Engineer: What is the target, and where does the binder sit?

Analyst: It is Endonuclease V, and the site is a patch of helices and loops mixing hydrophobic and charged side chains. Every structure and binding effect here is a prediction, as none of these binders has been made or assayed.

Engineer: The target sequence is: MTRINLVPPEELSRQHLVAEYRELPRIFALVRAAQGKGLKPANLKAPTTYVLGRGHMLFFYDKCMFLLRRQQSLIREMRRRGYDPKFDYPNDLIVGLEQHWLGDYEPTNEARALNRARIKERS

The starting 65-residue minibinder is: QSEEDEKNFSKFMKYFKILTQLIKNGGSKEEMLKYYEKAKKYAKKTGLSKNFLSVLEYAYEAIER

Predicted structure:
Amino acid sequence: MTRINLVPPEELSRQHLVAEYRELPRIFALVRAAQGKGLKPANLKAPTTYVLGRGHMLFFYDKCMFLLRRQQSLIREMRRRGYDPKFDYPNDLIVGLEQHWLGDYEPTNEARALNRARIKERS
Amino acid sequence: QSEEDEKNFSKFMKYFKILTQLIKNGGSKEEMLKYYEKAKKYAKKTGLSKNFLSVLEYAYEAIER
């Protein structure tokens, strides 16, 4: 699964937690590829809100500080559960990224509700 | 957004990269702390200081492990 969740990692099943931990770093590779082509956030025509389908990844391209903090929290929860994640120093993911990719994001109640509904659907 | 902000971000990223390499490659704790403090100094001067300082907290935890 390539979805980025918005709920706290402790609410995720083992399967959903591990899946997100493994897939989230892929967004940074996509952002690096866009940066390498000279693209800026304004060039992307990304959705303006969190979506589950087309544009899900593009929505996050300029929110890499949120993504990094999310990855750190996924790793912390995996450690708390005793899973011993091998990739446990994610700060490398933002090295060399231009500042305009390194934005933050505060999920809305609507976005969280959409995520929780998808998680329930996939349980 | 100013030239000063761009310079501070560039300095932050320079030291953040060095710090990251030291942590991943097993540098001395003294060197890690040196570059942690340099990265933190410039993180405080950027327009996104809260975000960068939060990221550095994770680095500090790794240094102390």
């Amino acid at each position: 699964m390539t979805r980025i969740n918005l709920v706290p990692p402790e609410e995720l099943s083992r399967q959903h937690l591990v899946a997100e931990y493994r897939e989230l770093p892929r967004i940074f590779a996509l952002v690096r590829a866009a940066q390498g082509k000279g693209l800026k956030p304004a060039n992307l025509k990304a959705p303006t809100t969190y979506v589950l389908g087309r544009g899900h990844m593009l929505f996050f391209y300029d929110k890499c500080m949120f993504l990094l903090r999310r990855q750190q929290s996924l790793i912390r929860e995996m450690r708390r559960r005793g899973y011993d994640p091998k990739f446990d120093y994610p700060n490398d993911l933002i090295v060399g990224l231009e500042q305009h990719w390194l934005g933050d994001y505060e999920p809305t109640n609507e976005a969280r509700a959409l995520n929780r509904a998808r998680i329930k659907e996939r349980s | 957004q100013s030239e000063e902000d761009e310079k501070n971000f560039s300095k932050f990223m320079k030291y953040f990269k060095i710090l990251t390499q030291l942590i991943k490659n097993g540098g001395s704790k003294e060197e890690m702390l040196k570059y942690y403090e340099k990265a933190k100094k410039y993180a405080k001067k950027t327009g996104l200081s809260k975000n960068f300082l939060s990221v550095l907290e994770y680095a500090y935890e790794a240094i102390e492990r």

How do they meet?

Analyst: The binder's first helix lies along the target's Y89 to L102, while its third covers M65 to R76 and also reaches Y89. M65 and all higher-numbered residues belong to the target; the rest, including R65, are the binder's. Each candidate modifies the incumbent, the best design so far.

Engineer: What happens with F9L in helix 1 and E61Q in helix 3?

Analyst: The modelled interaction gets much weaker. F9 rests against the target's E98, Q99 and L102, and the smaller leucine loses E98. Glutamine reduces E61's salt bridge with R76 to a hydrogen bond. Either loss could matter.

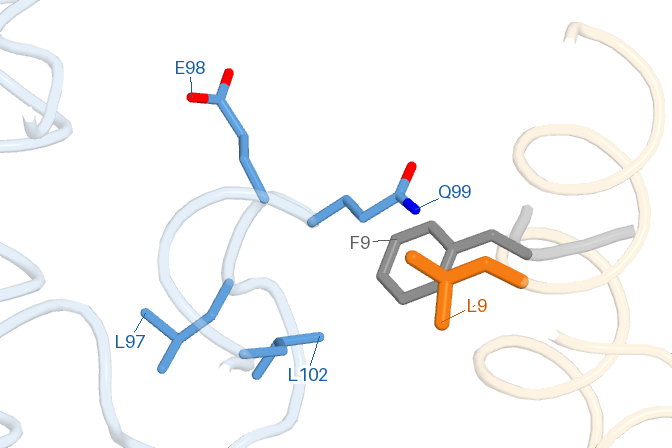
F9L beside the target's L97, E98, Q99 and L102, with the old side chain gray, the new one orange and target residues blue. Throughout, dashed lines are the polar contacts of just the one model drawn; the text follows the consensus of the predictions, so the two can differ.

Engineer: And F9E with R65Q, at the binder's tail?

Analyst: Again the predicted interaction is far weaker. Glutamate only grazes Q99, and helix 1 shifts off V95. Q65 removes a like-charge pairing with R79, but that apparently cannot offset putting a charge where the ring was.

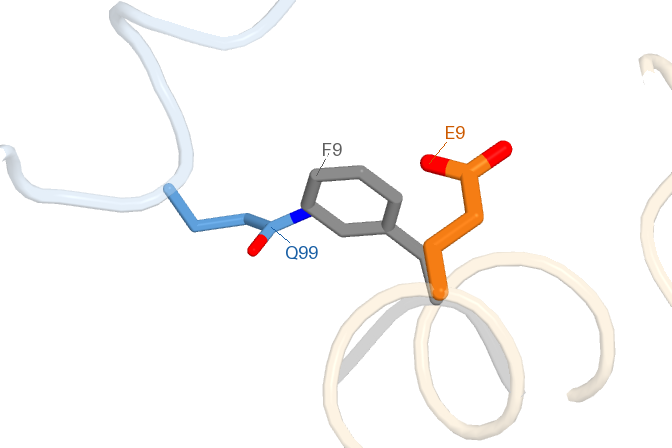
F9E near the target's Q99, with the old binder overlaid on the new pose.

Engineer: What about I23Q and K24N in helix 1, plus Y58E in helix 3 and R65E?

Analyst: They weaken the modelled interaction sharply. Y58 lies across Q72, R76, Y89 and P90; glutamate trades that broad contact for a salt bridge to R76, while E61 loses its own. Q23 still touches Y89, but N24 keeps just a hydrogen bond to D92 in place of a salt bridge.

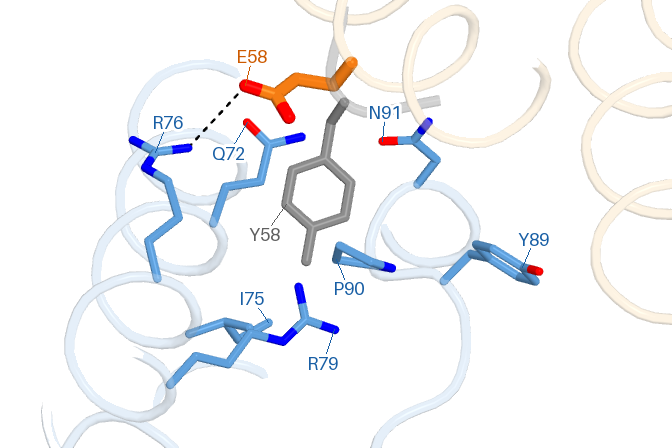
Y58E among the target's Q72, R76, Y89 and P90.

Engineer: Suppose helix 3 takes F52Y, S54D, Y58F and A59S.

Analyst: The modelled interaction gets stronger, and this becomes the incumbent. A59 hardly reaches Y89 and N91, whereas serine's hydroxyl hydrogen-bonds to both. D54 settles against the positive R69. F58 keeps the ring's packing without the hydrogen bond to D88's backbone, and Y52 holds M65 but leaves L102. No single swap can take the credit.

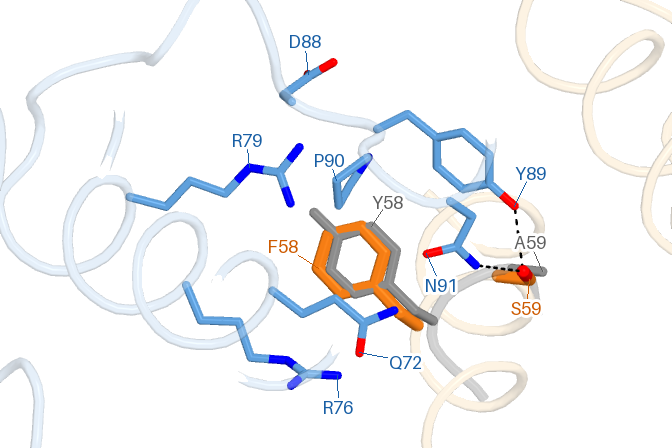
Y58F and A59S with the target's Q72, R76, D88, Y89, P90 and N91.

Engineer: How does F9H fare with F58Y?

Analyst: The predicted interaction weakens. Y58 regains its bond to D88's backbone, and H9 forms one to L97's, but histidine gives up E98 and L102. The lost packing probably outweighs the added bonds.

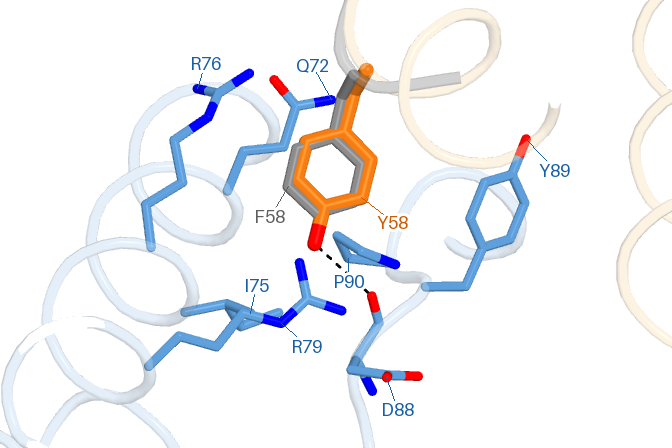
F58Y near the target's Q72, R76, D88, Y89 and P90.

Engineer: What do F9P and E61I do?

Analyst: They leave the modelled interaction much weaker. Proline touches only Q99 and tends to disrupt helices. Isoleucine cannot pair with R76's charge and makes no lasting contact.

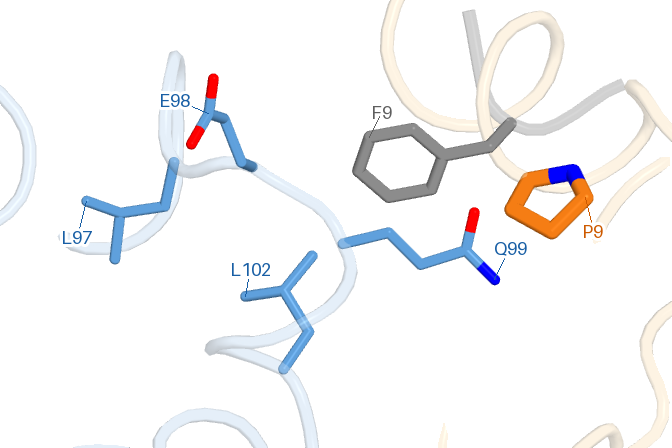
F9P beside the target's L97, E98, Q99 and L102.

Engineer: Consider I23L, F58V, E61K and R65K.

Analyst: A large weakening is predicted. L23 stays on Y89, but the short V58 reaches only Q72. K61 puts a positive charge where an acid paired with R76, and neither new lysine holds the target. V55 also loses its backbone hydrogen bonds to Q72 and N91.

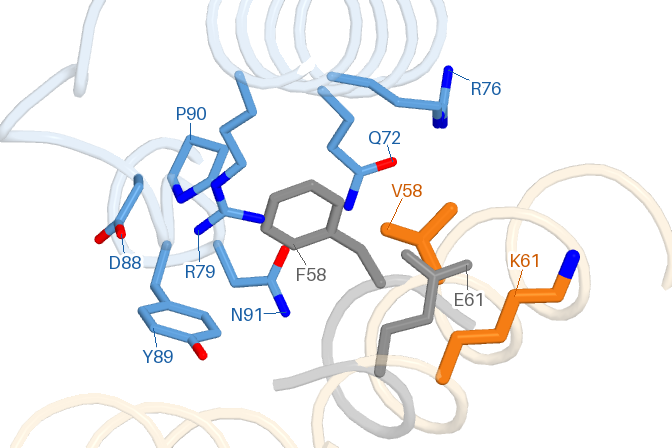
F58V and E61K near the target's Q72, R76, R79, Y89 and P90.

Engineer: And M13S and I23L in helix 1, with D54T and F58D?

Analyst: The modelled interaction is far weaker. S13 loses methionine's contact with V95. L23 and T54 keep their partners, Y89 and R69. D58 hydrogen-bonds to Q72 but abandons R76, Y89 and P90, suggesting that a small polar group cannot stand in for the ring.

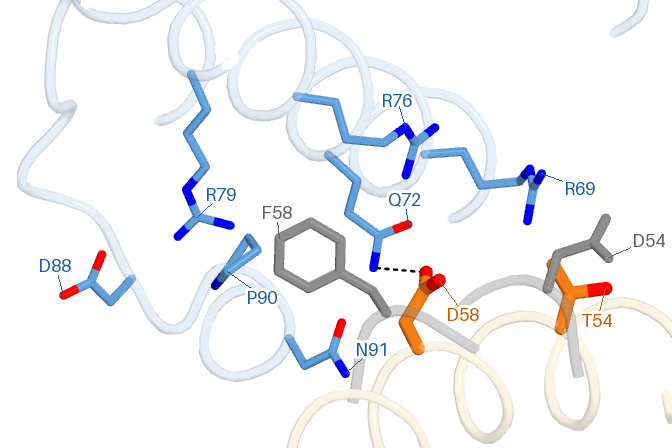
F58D and D54T with the target's R69, Q72, R76 and P90.

Engineer: What comes of T20N in helix 1 and A62T in helix 3?

Analyst: The modelled interaction strengthens, making this the new incumbent. T20 simply rests on Y89 and D92; asparagine's amide hydrogen-bonds to both, and the residue also touches N91. T62 stays against Y89, which K24 and S59 now pack against too. The closer fit around this tyrosine plausibly helps, though the swaps aren't separated.

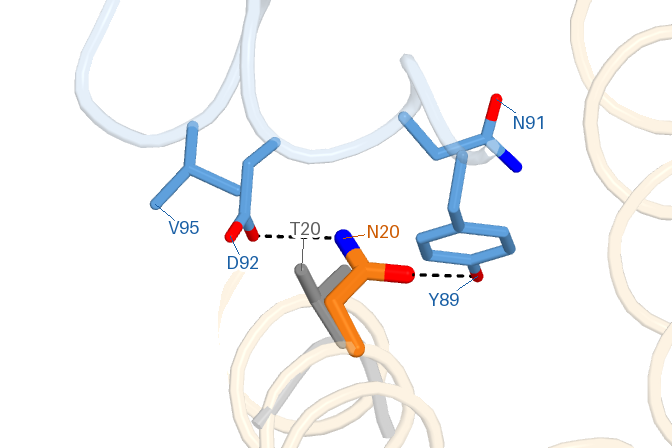
T20N beside the target's Y89, N91, D92 and V95.

Engineer: How about Y52I and S59F?

Analyst: The predicted interaction becomes much weaker. I52 still meets M65, but F59 loses serine's hydrogen bonds to Y89 and N91 and finds no stable contact. N20's bond to D92 goes too. The ring may be too bulky for this polar spot.

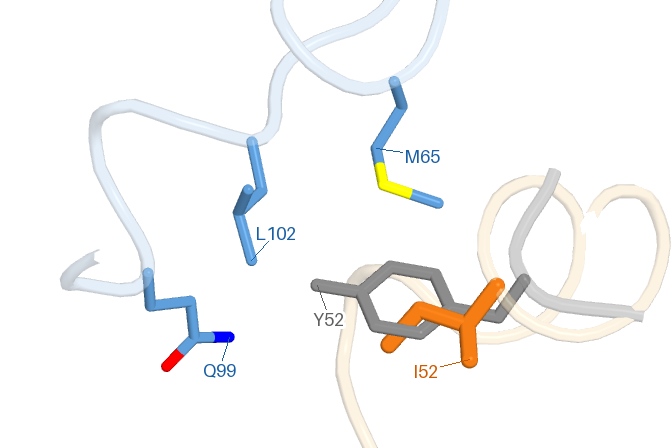
Y52I near the target's M65, Q99 and L102.

Engineer: Take F9Y, F16W, K24H and F58N.

Analyst: Together they greatly weaken the modelled interaction. Y9 and W16, both in helix 1, gain hydrogen bonds to the target's backbone but lose E98 and V95 respectively. H24 forfeits the D92 salt bridge. N58 bonds to Q72 and R76 yet leaves Y89 and P90. Added hydrogen bonds seem a poor exchange for those losses.

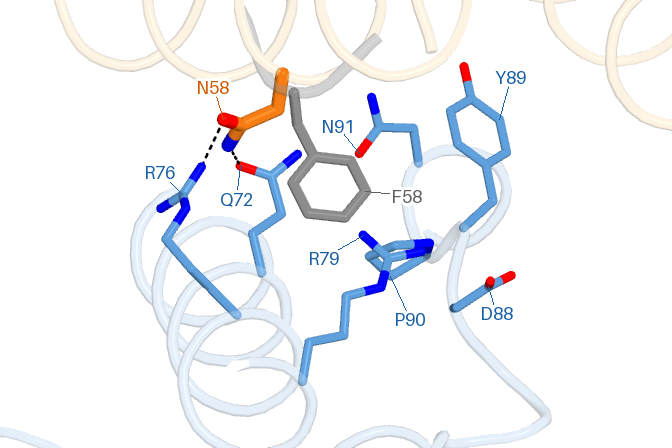
F58N among the target's Q72, R76, Y89 and P90.

Engineer: What if helix 1 carries D5K, M13L, K17N and N20Y?

Analyst: The interaction gets far weaker in the model. Y20 packs against Y89 and D92 without asparagine's hydrogen bonds. L13 moves from V95 to L102, N17 barely reaches V95, and F16 loses it too. Position 5 has little contact either way.

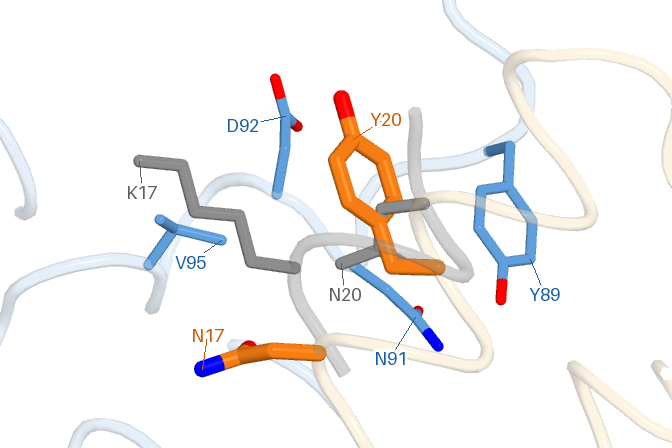
N20Y and K17N near the target's Y89, N91, D92 and V95.

Engineer: And N20D with D54F?

Analyst: The modelled interaction weakens steeply. Aspartate resembles asparagine in shape, but it loses the hydrogen bonds and sets a negative charge beside D92. F54 touches R69 without the salt bridge D54 makes in the incumbent. Both changes look electrostatically unfavorable.

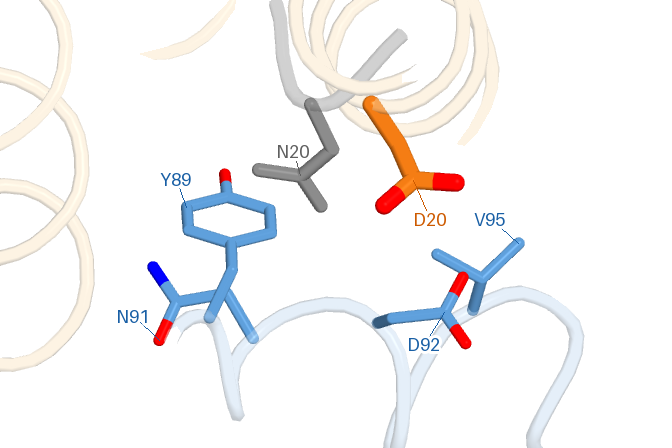
N20D beside the target's Y89, N91, D92 and V95.

Engineer: What about M13Q, E30K in helix 2, N51S in helix 3 and Y52F?

Analyst: The predicted interaction is about the same, so the incumbent stays. Q13 exchanges V95 packing for hydrogen bonds to the backbone of I94 and L97. S51 preserves asparagine's contacts with M65 and D104, F52 adds L102, and position 30 stays off the interface.

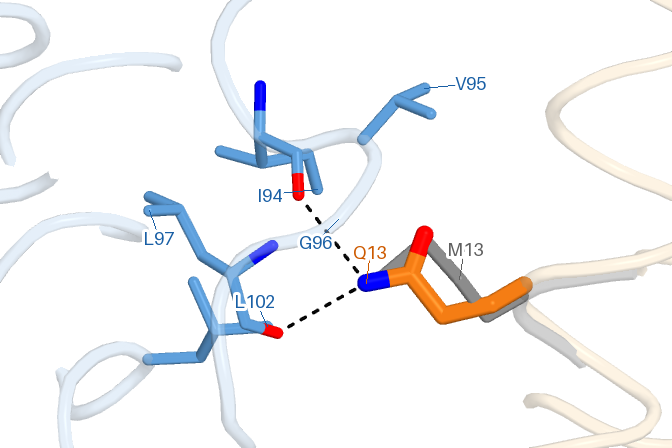
M13Q near the target's I94, V95 and L97.

Engineer: How do F9Y and V55E turn out?

Analyst: Much weaker is the prediction for this interaction. Y9 keeps the ring's partners and bonds to L97's backbone, while E55 keeps valine's and adds a salt bridge to R69. The contacts don't explain the drop, though burying a charge against M65 and L68 could be costly.

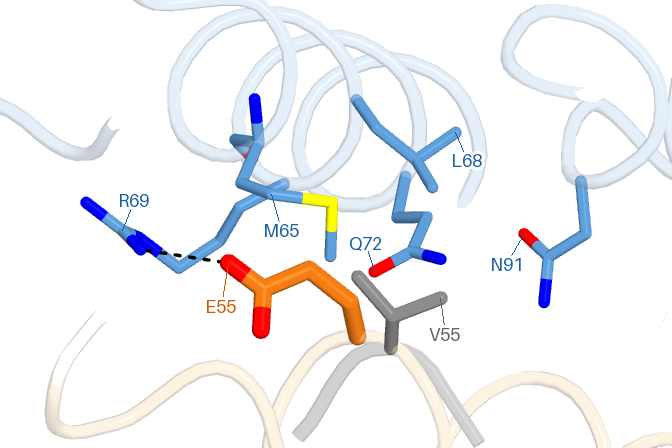
V55E among the target's M65, L68, R69, Q72 and N91.

Engineer: And D54E with R65Q?

Analyst: The modelled interaction is essentially unchanged, and the incumbent stands. The longer acid keeps the salt bridge to R69. Q65 removes the like charge near R79, with no evident benefit.

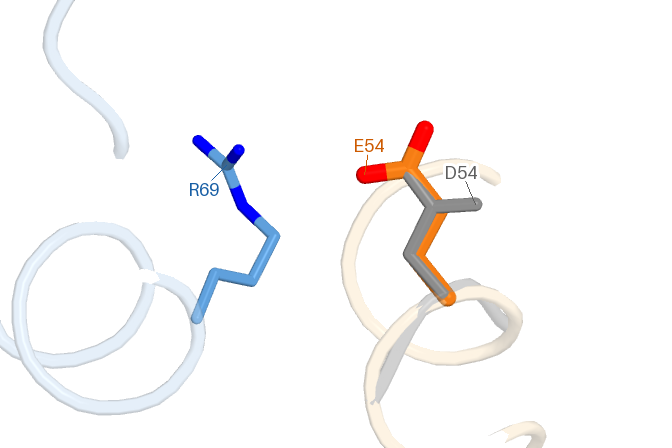
D54E beside the target's R69.

Engineer: Which design is best overall?

Analyst: The one carrying T20N, F52Y, S54D, Y58F, A59S and A62T. Its modelled interaction is stronger than the start's, and its interface is confidently predicted.

Its sequence is: QSEEDEKNFSKFMKYFKILNQLIKNGGSKEEMLKYYEKAKKYAKKTGLSKNYLDVLEFSYETIER

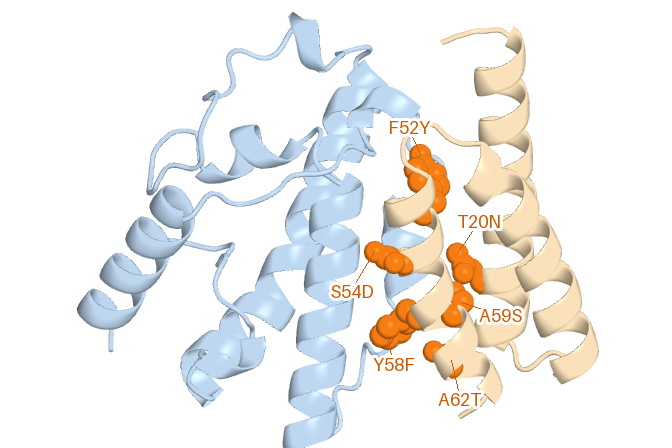
The final complex, with the target pale blue, the binder pale orange and side chains that differ from the start as orange spheres.

Engineer: So what does this target want from a binder?

Analyst: The predictions favor phenylalanine at binder position 9 against the target's Q99 and L102, an aromatic ring at 58 spanning Q72 to P90, and hydrophobic F16 and V55 against I94, V95, M65 and L68. Around Y89, N91 and D92, they favor small, neutral hydrogen-bonding residues, N20 and S59. Charges should complement the target: K24 for D92, either acid at 54 for R69, and E61 for R76. Positions 13, 51, 52 and 65 tolerate some change.

They disfavor replacing F9, losing the ring at 58, bulk at 20 or 59, and an acid at 20 or 55. Because every candidate combines swaps, these preferences are inferences from the overall pattern.